The target, a Nudix hydrolase domain-containing protein from Halobacteria, or possibly one domain of it: MDGRCDTTNTMSLLPGTDVHQVRLGAKARITTADRVLLVQERHADGSPFWTLPGGGVVPDESLIGGLRRELREELDCAITIDSFRETVWYAHESGMHTLTAYRIFDCHLLSAPQPNPTEGIINYQWASHDTLPATMLPQLRFAL

The starting design, a 64-residue minibinder: LPKSFRVTPEAGRALSEAYREFDRKVAEVFRMGISDEEKDRRTRELHRELDRKIQEILRRFREQ

Here is the predicted structure of the unmutated complex.
């Protein structure tokens, strides 16, 4: 599977890449005591990976509304959305060259996270910057 | 269904500029000290503006 992304701190697109779709997304950077909240999902082949909570935003919803919806779906929790941090580009592995631009927001939890397996969330953890899991999406490591 | 296009330097630059402008405006909204409802309204309008711009860029470079 060849959903590859270049380095994540700029919005540059690689020349020569075929792009079928560009999507808007939002992810929450939630910290407490110098740790960041990560969620565990699975790739299509079943292998697990760690990422920030959040996902795609549909055209007729706001960034804020979409991010709140994703957090409720994935973790059954409410959040505040405090500030915009940066955008990270991700190329999806599912065949058709979809790029998603994830807007990363600094957020706070208003309730305890409850991972939702029906939404594909296997687990969560509070990870330290010194011990970020090796299977974390590499595009996100530099946005933490 | 939209057809694919190959990212040329011109198309990549246009897309990057559109997203960079969008991000700058979103950051401005979050610095305004306004209510969550007003942030929601303003970012929804920015999202619609970005969508229109992206569609124009894709249309322009698809025809080349």
């Amino acid at each position: 599977m060849d959903g590859r992304c270049d380095t994540t701190n700029t919005m540059s697109l690689l020349p020569g890449t075929d792009v079928h779709q560009v999507r808007l997304g939002a992810k929450a950077r939630i910290t407490t005591a110098d740790r960041v909240l990560l969620v565990q999902e699975r790739h299509a082949d079943g292998s697990p990976f760690w990422t920030l909570p959040g996902g795609g935003v549909v055209p007729d919803e706001s960034l804020i509304g979409g991010l709140r919806r994703e957090l409720r779906e994935e973790l059954d929790c409410a959040i505040t959305i405090d500030s915009f941090r940066e955008t990270v580009w991700y190329a999806h592995e599912s065949g058709m060259h979809t790029l998603t631009a994830y807007r990363i927001f600094d957020c706070h939890l208003l309730s305890a996270p409850q991972p939702n397996p029906t939404e594909g969330i296997i687990n969560y953890q509070w990870a330290s910057h010194d011990t970020l899991p090796a299977t974390m999406l590499p595009q996100l490591r530099f946005a933490l | 269904l939209p057809k694919s296009f190959r990212v040329t330097p011109e198309a990549g630059r246009a897309l990057s500029e559109a997203y960079r402008e969008f991000d700058r405006k979103v950051a401005e909204v979050f610095r305004m000290g306004i209510s969550d409802e007003e942030k929601d309204r303003r970012t929804r309008e920015l999202h619609r503006e970005l969508d229109r711009k992206i569609q124009e860029i894709l249309r322009r470079f698809r025809e080349q």

The site has two parts. An exposed target strand around Gly16 to Val19 pairs with the binder's short N-terminal strand. Beside it, the binder's two helices cover a largely hydrophobic surface that includes target Leu24, Leu63, Ile64, Phe84, Trp89 and Phe105, with Arg68 and Arg103 supplying positive charge. None of these binders has been made or assayed, so every structure and binding effect is a prediction.

The first mutant, H47Q, ranks better than the starting design. In the binder's second helix, His47 rests against target Leu24 and Pro59 and hydrogen-bonds to the Glu61 backbone. Glutamine gives up Pro59 but keeps the rest, adding contact with target Ser62 and Leu63 and a hydrogen bond to the Leu63 backbone. A flexible amide, both donor and acceptor, probably suits these backbone groups better than a ring. This mutant becomes the incumbent, the design on which further substitutions are made.

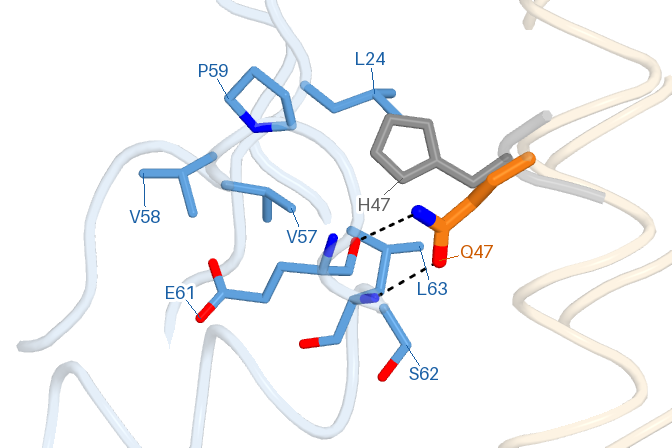
H47Q near target Leu24, Pro59, Glu61, Ser62 and Leu63, with the old side chain gray, the new one orange and target residues blue. These views use one predicted model apiece and draw its polar contacts as dashes; the description keeps to bonds found in a majority of the models.

K3Y leaves the ranking essentially unchanged. Just ahead of the binder's strand, lysine and tyrosine alike only graze target Val19 and His20, so the ring gains no purchase. The incumbent stays.

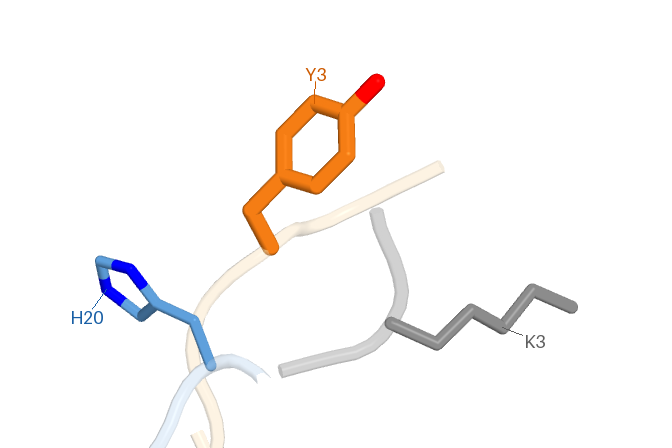
K3Y beside target His20, with the old binder laid onto the new pose.

V7T/D36E also ranks level with the incumbent and is set aside. On the binder's strand, Thr7 preserves the pairing with target Gly16 and Thr17, trading valine's contact with Val19 for hydrogen bonds to the target backbone. In the second helix, Glu36 repeats aspartate's salt bridge to target Arg68.

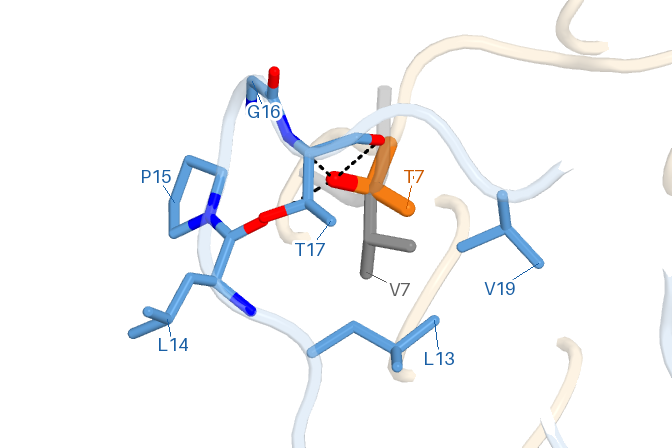
V7T among target Leu14, Gly16, Thr17 and Val19.

K3W/D36Q is favored by the calculation. Binder Trp3 lies against target His20 and Gln21, plausibly because indole offers more surface than lysine or tyrosine. Binder Gln36 replaces the salt bridge with hydrogen bonds to target Arg68 and the Ile81 backbone. Binder Val7 also settles against target Leu14 and Pro15. Neither substitution can be credited separately, and both pass into the new incumbent.

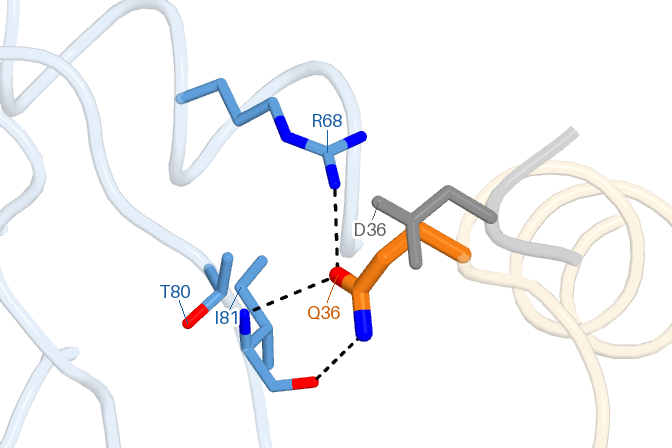
D36Q with target Arg68, Thr80 and Ile81.

V7L/Y19L is predicted to bind more weakly. Binder Leu7 keeps the strand pairing but leaves target Leu13, Leu14 and Pro15 for Val19. In the first helix, Leu19 retains tyrosine's contact with target Trp89 while exchanging Val22 for Ala101 and Arg103. Either change of shape could be responsible.

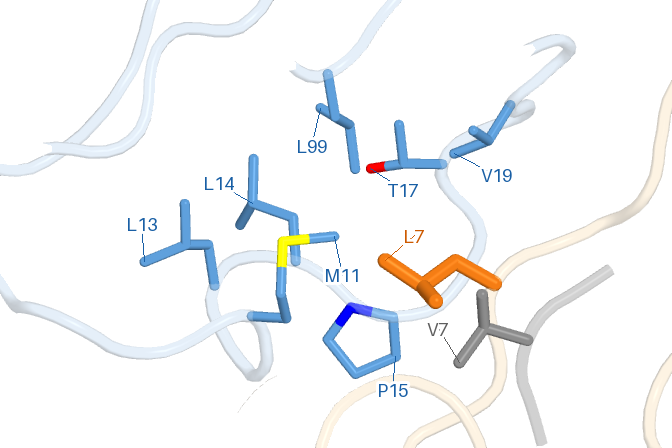
V7L near target Leu13, Leu14, Pro15 and Val19.

The calculation is indifferent to S4P, which is not kept. Like serine, proline at this position in the binder's strand merely brushes target Val19 and His20. Proline cannot donate a backbone hydrogen bond, but serine has no steady one to the target to lose.

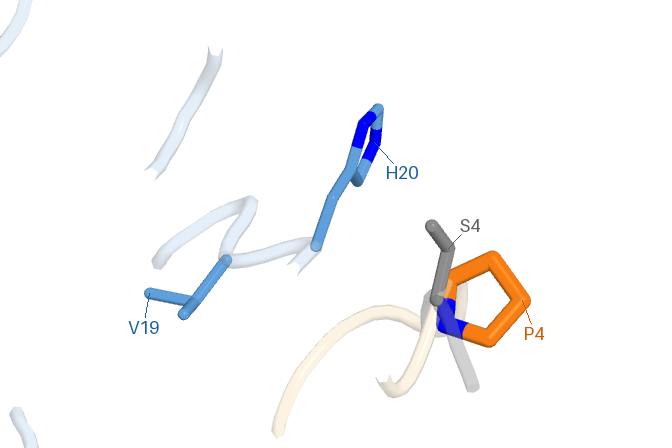
S4P beside target Val19 and His20.

F22K ranks worse. From the binder's first helix, Phe22 presses against target Leu63 and Arg103, whereas lysine hardly reaches Arg103 and loses Leu63. Binder Gln47 also trades its bond to the target's Glu61 backbone for one to Arg103. Lost ring packing is the likely cost, perhaps compounded by a positive charge near arginine.

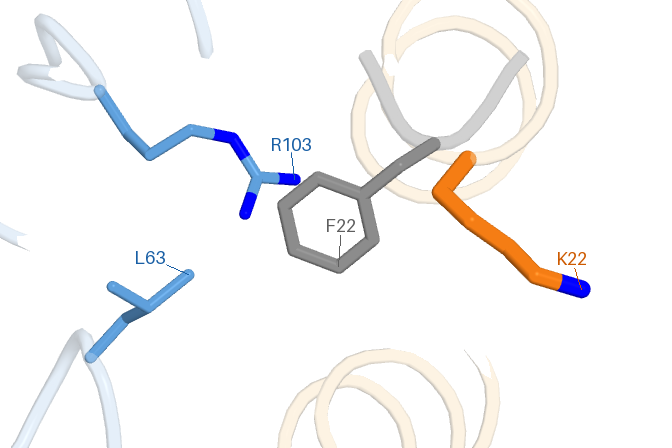
F22K with target Leu63 and Arg103.

V7K/Y19V is disfavored by the calculation. Binder Lys7 maintains the strand pairing and adds hydrogen bonds to the backbone of target Leu13 and Leu14, though it loses Pro15. The smaller Val19 of the binder keeps target Trp89 but swaps Val22 for Thr87. The extra bonds do not yield a net gain, and the blame cannot be divided.

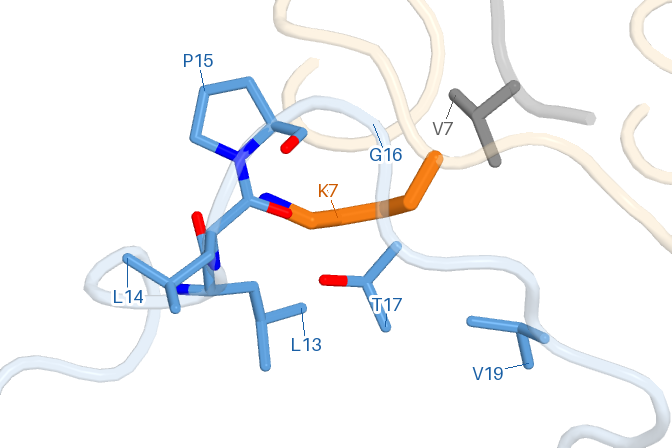
V7K along target Leu13 to Thr17 and Val19.

D40F ranks about the same as the incumbent, but in a different pose. Asp40, in the binder's second helix, hydrogen-bonds to target Ser62 and touches Ile64; phenylalanine instead meets target Phe142. The tie therefore says little about whether a ring fits the original site, and the incumbent stands.

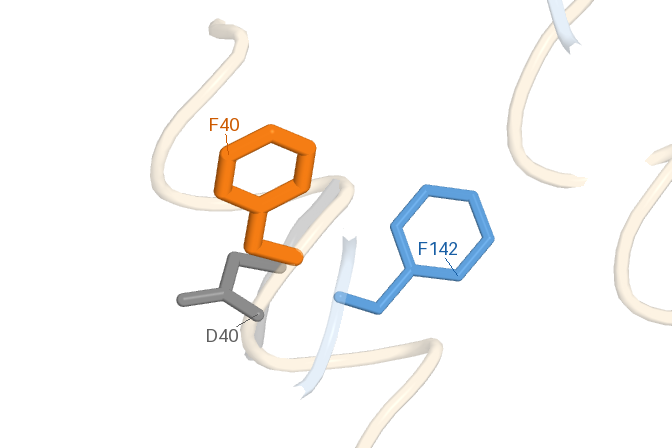
D40F beside target Phe142, with the old binder laid onto the new pose.

S4D is predicted to bind more tightly. Where serine makes only glancing contact, binder Asp4 forms backbone hydrogen bonds with target Val19 and His20, and a further hydrogen bond to His20. Binder Trp3 now joins the pairing at His20 and reaches target Leu13 and Val22, while binder Tyr19 loses Val22. The carboxylate may anchor the strand's end and so extend the pairing. The incumbent now carries Asp4.

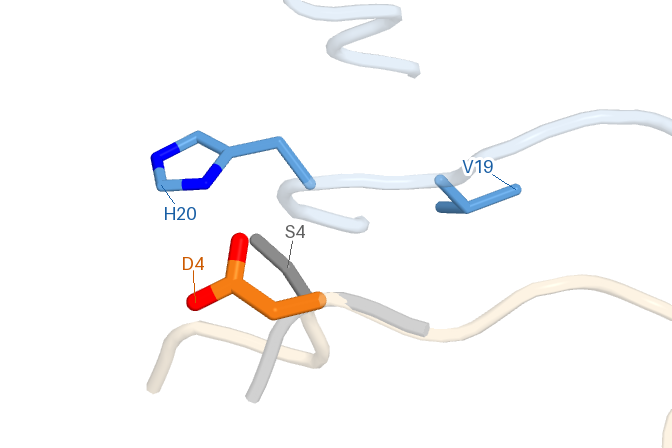
S4D with target Val19 and His20.

Y19F ranks far worse. Binder Phe19 keeps tyrosine's contact with target Trp89 and adds Val22 and Arg103, but the pose shifts, and binder Trp3 loses target Leu13, Val19 and its backbone bond to His20. Only a hydroxyl has been removed, and it has no evident hydrogen bond to the target, so the local contacts do not explain the size of the penalty.

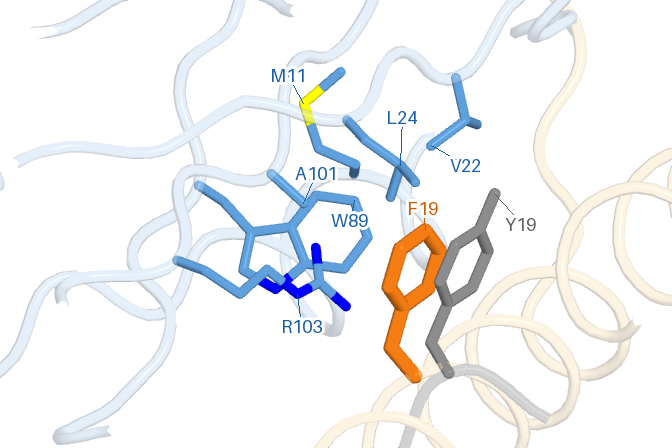
Y19F among target Val22, Trp89 and Arg103.

A18L is disfavored. Neither side chain at this position in the binder's first helix contacts the target consistently. Yet binder Trp3 loses the same contacts as in the previous mutant, and binder Asp4 approaches the like charge of target Asp18. The added bulk may act indirectly, through the binder's own packing.

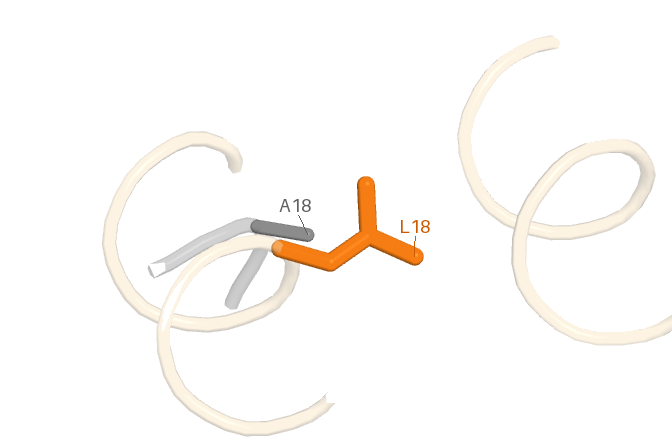
A18L, with no target residue close enough to be drawn.

With R6Y, predicted binding weakens. Arg6 on the binder's strand lies over target Gly16 and forms a salt bridge with Asp18, which tyrosine only skims. The pose shifts and binder Trp3 again loosens, suggesting that the charge pair helps hold the strand in place.

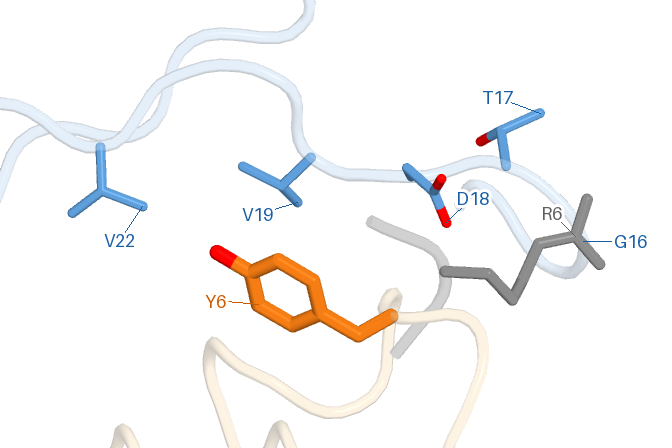
R6Y near target Gly16, Thr17 and Asp18.

F30L is strongly disfavored by the calculation. Late in the binder's first helix, Phe30 nestles among target Ile64, Ile81, Ser83 and Phe105. Leucine keeps most of these and gains Phe84, but loses Ile64; farther away, binder Asp4 and Phe5 lose their backbone bonds to target Val19. The pocket appears to need the ring's full breadth to seat the binder.

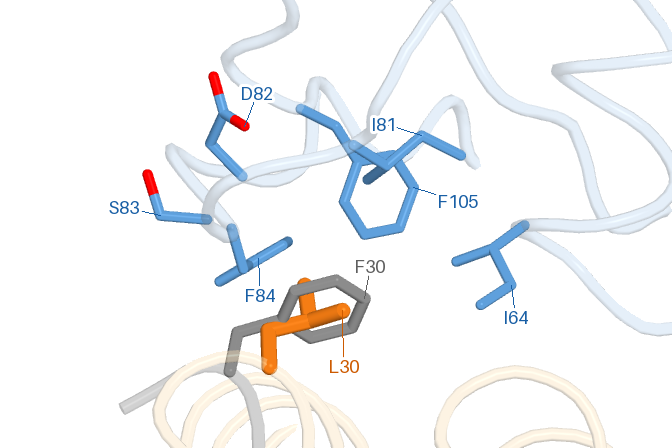
F30L among target Ile64, Ile81, Ser83, Phe84 and Phe105.

S16H ranks worse. Ser16 in the binder's first helix sits lightly against target Met11 to Leu13, while histidine contacts target Thr10. Binder Asp4 loses its hydrogen bonds to target Val19 and His20, so the larger side chain may disturb the target segment leading into the paired strand.

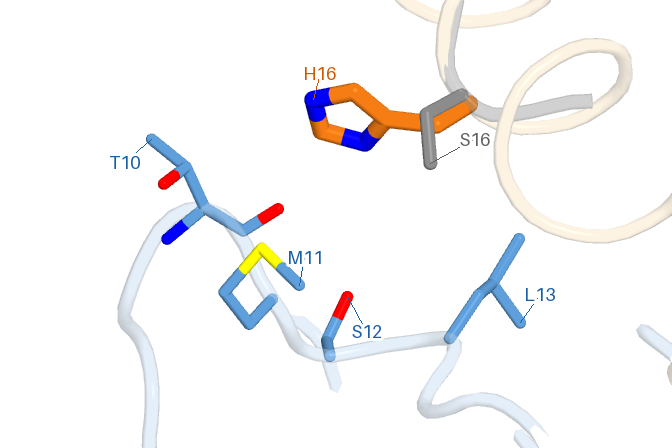
S16H beside target Thr10, Met11, Ser12 and Leu13.

For F5L/Y19F, the predicted binding is much weaker. Binder Phe5 pairs through its backbone with target Val19, but leucine makes no lasting contact, and binder Trp3 and Asp4 lose backbone bonds too. Binder Phe19 touches target Val22 as well as Trp89. Since Y19F alone carries a large penalty, the effect of F5L remains uncertain.

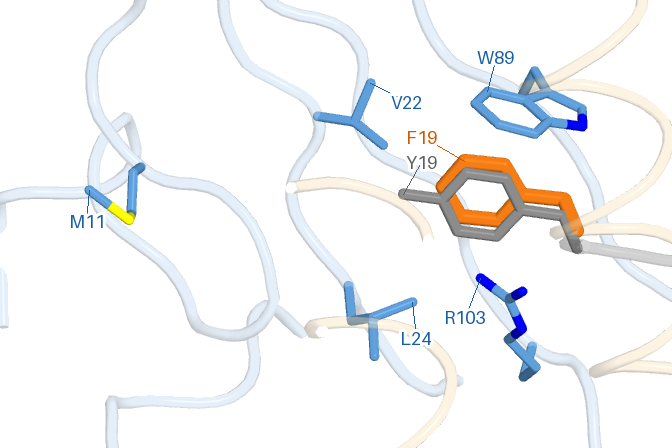
Y19F near target Val22, Leu24, Trp89 and Arg103.

The calculation disfavors D23H/D40N, which adopts a different pose. Asp23 in the binder's first helix touches target Phe84, hydrogen-bonds to Thr87 and forms a salt bridge with Arg103; histidine engages target Met11 and Ser12 instead. Binder Asn40 abandons target Ser62 and Ile64 and scarcely meets Phe142. Both mutants lacking Asp40 change pose, hinting that it helps orient the binder, although the two losses here cannot be separated.

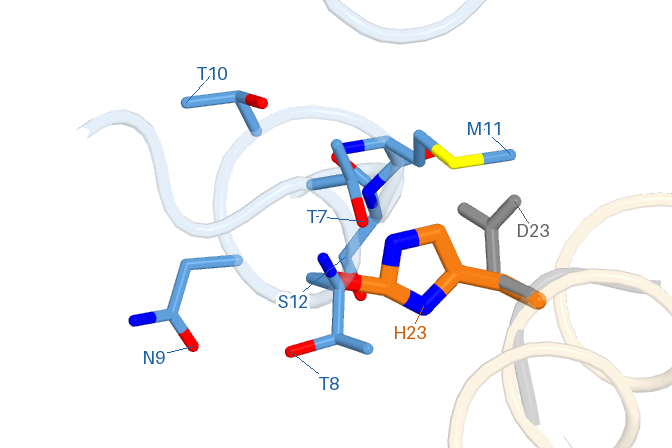
D23H near target Met11 and Ser12, with the old binder laid onto the new pose.

Y19A ranks worse. Alanine still touches target Trp89, but binder Trp3 loses target Leu13, Val19 and its backbone bond to His20. Removing the ring costs less than Y19F does, so neither size nor the hydroxyl alone accounts for the preference for tyrosine.

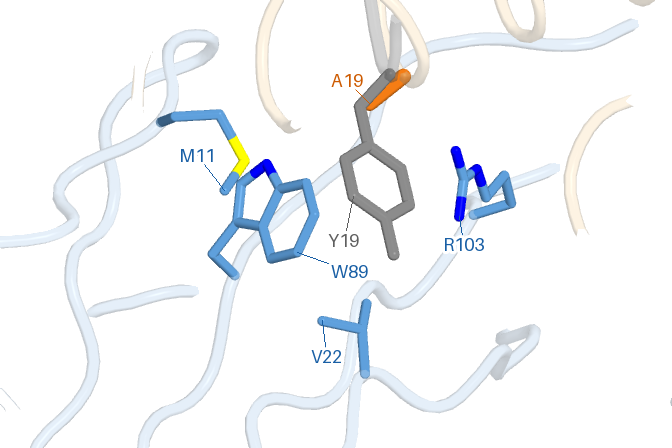
Y19A with target Val22, Trp89 and Arg103.

F22L is predicted to bind more weakly. Leucine loses phenylalanine's contact with target Leu63 and only skirts Leu24 and Arg103, while binder Asp4 loses its backbone pairing. Because lysine is also disfavored here, the common cause is probably the missing ring; hydrophobicity alone seems insufficient.

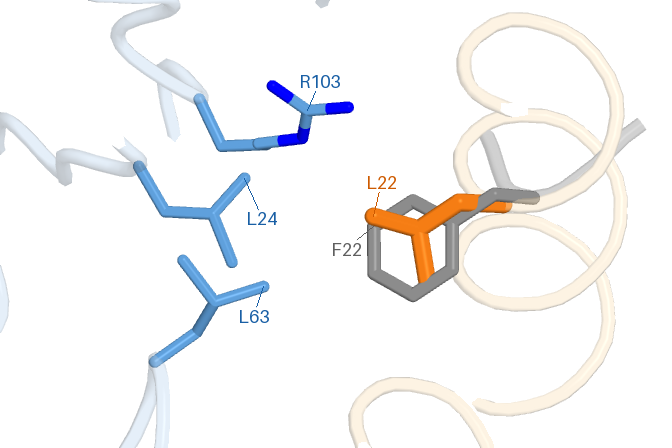
F22L with target Leu24, Leu63 and Arg103.

The best design overall is K3W/S4D/D36Q/H47Q, which ranks far better than the start and has a confidently predicted interface: LPWDFRVTPEAGRALSEAYREFDRKVAEVFRMGISQEEKDRRTRELQRELDRKIQEILRRFREQ

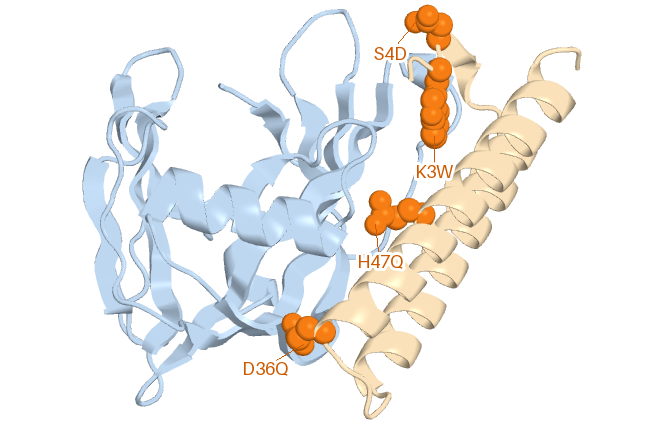
The final complex, with the target pale blue, the binder pale orange and the side chains that differ from the start as orange spheres.

For this target, the predictions favor a binder strand paired along target Gly16 to His20. They favor Asp4 at target His20, Arg6 opposite target Asp18 and a compact side chain such as Val7, with Trp3, selected together with Gln36, covering the strand's end. In the first helix they favor aromatic rings at binder positions 22 and 30, against target Leu63 and Arg103 and in the Ile64, Ile81 and Phe105 pocket respectively. They also favor keeping binder Tyr19 at target Trp89 and, less certainly, Asp23 at target Arg103. The second helix is best served by polar groups: Gln47 for the target's Glu61 and Leu63 backbone, Gln36 for target Arg68 and Ile81, and probably Asp40 for target Ser62.

The predictions argue against exchanging the binder's interface rings for smaller side chains, replacing Tyr19 even with phenylalanine, removing the charge at position 6, or adding bulk at positions 16 and 18. Many disfavored mutants loosen the binder's Trp3 or Asp4 from a distance, so a substitution is best judged by whether the strand pairing survives as well as by its own contacts.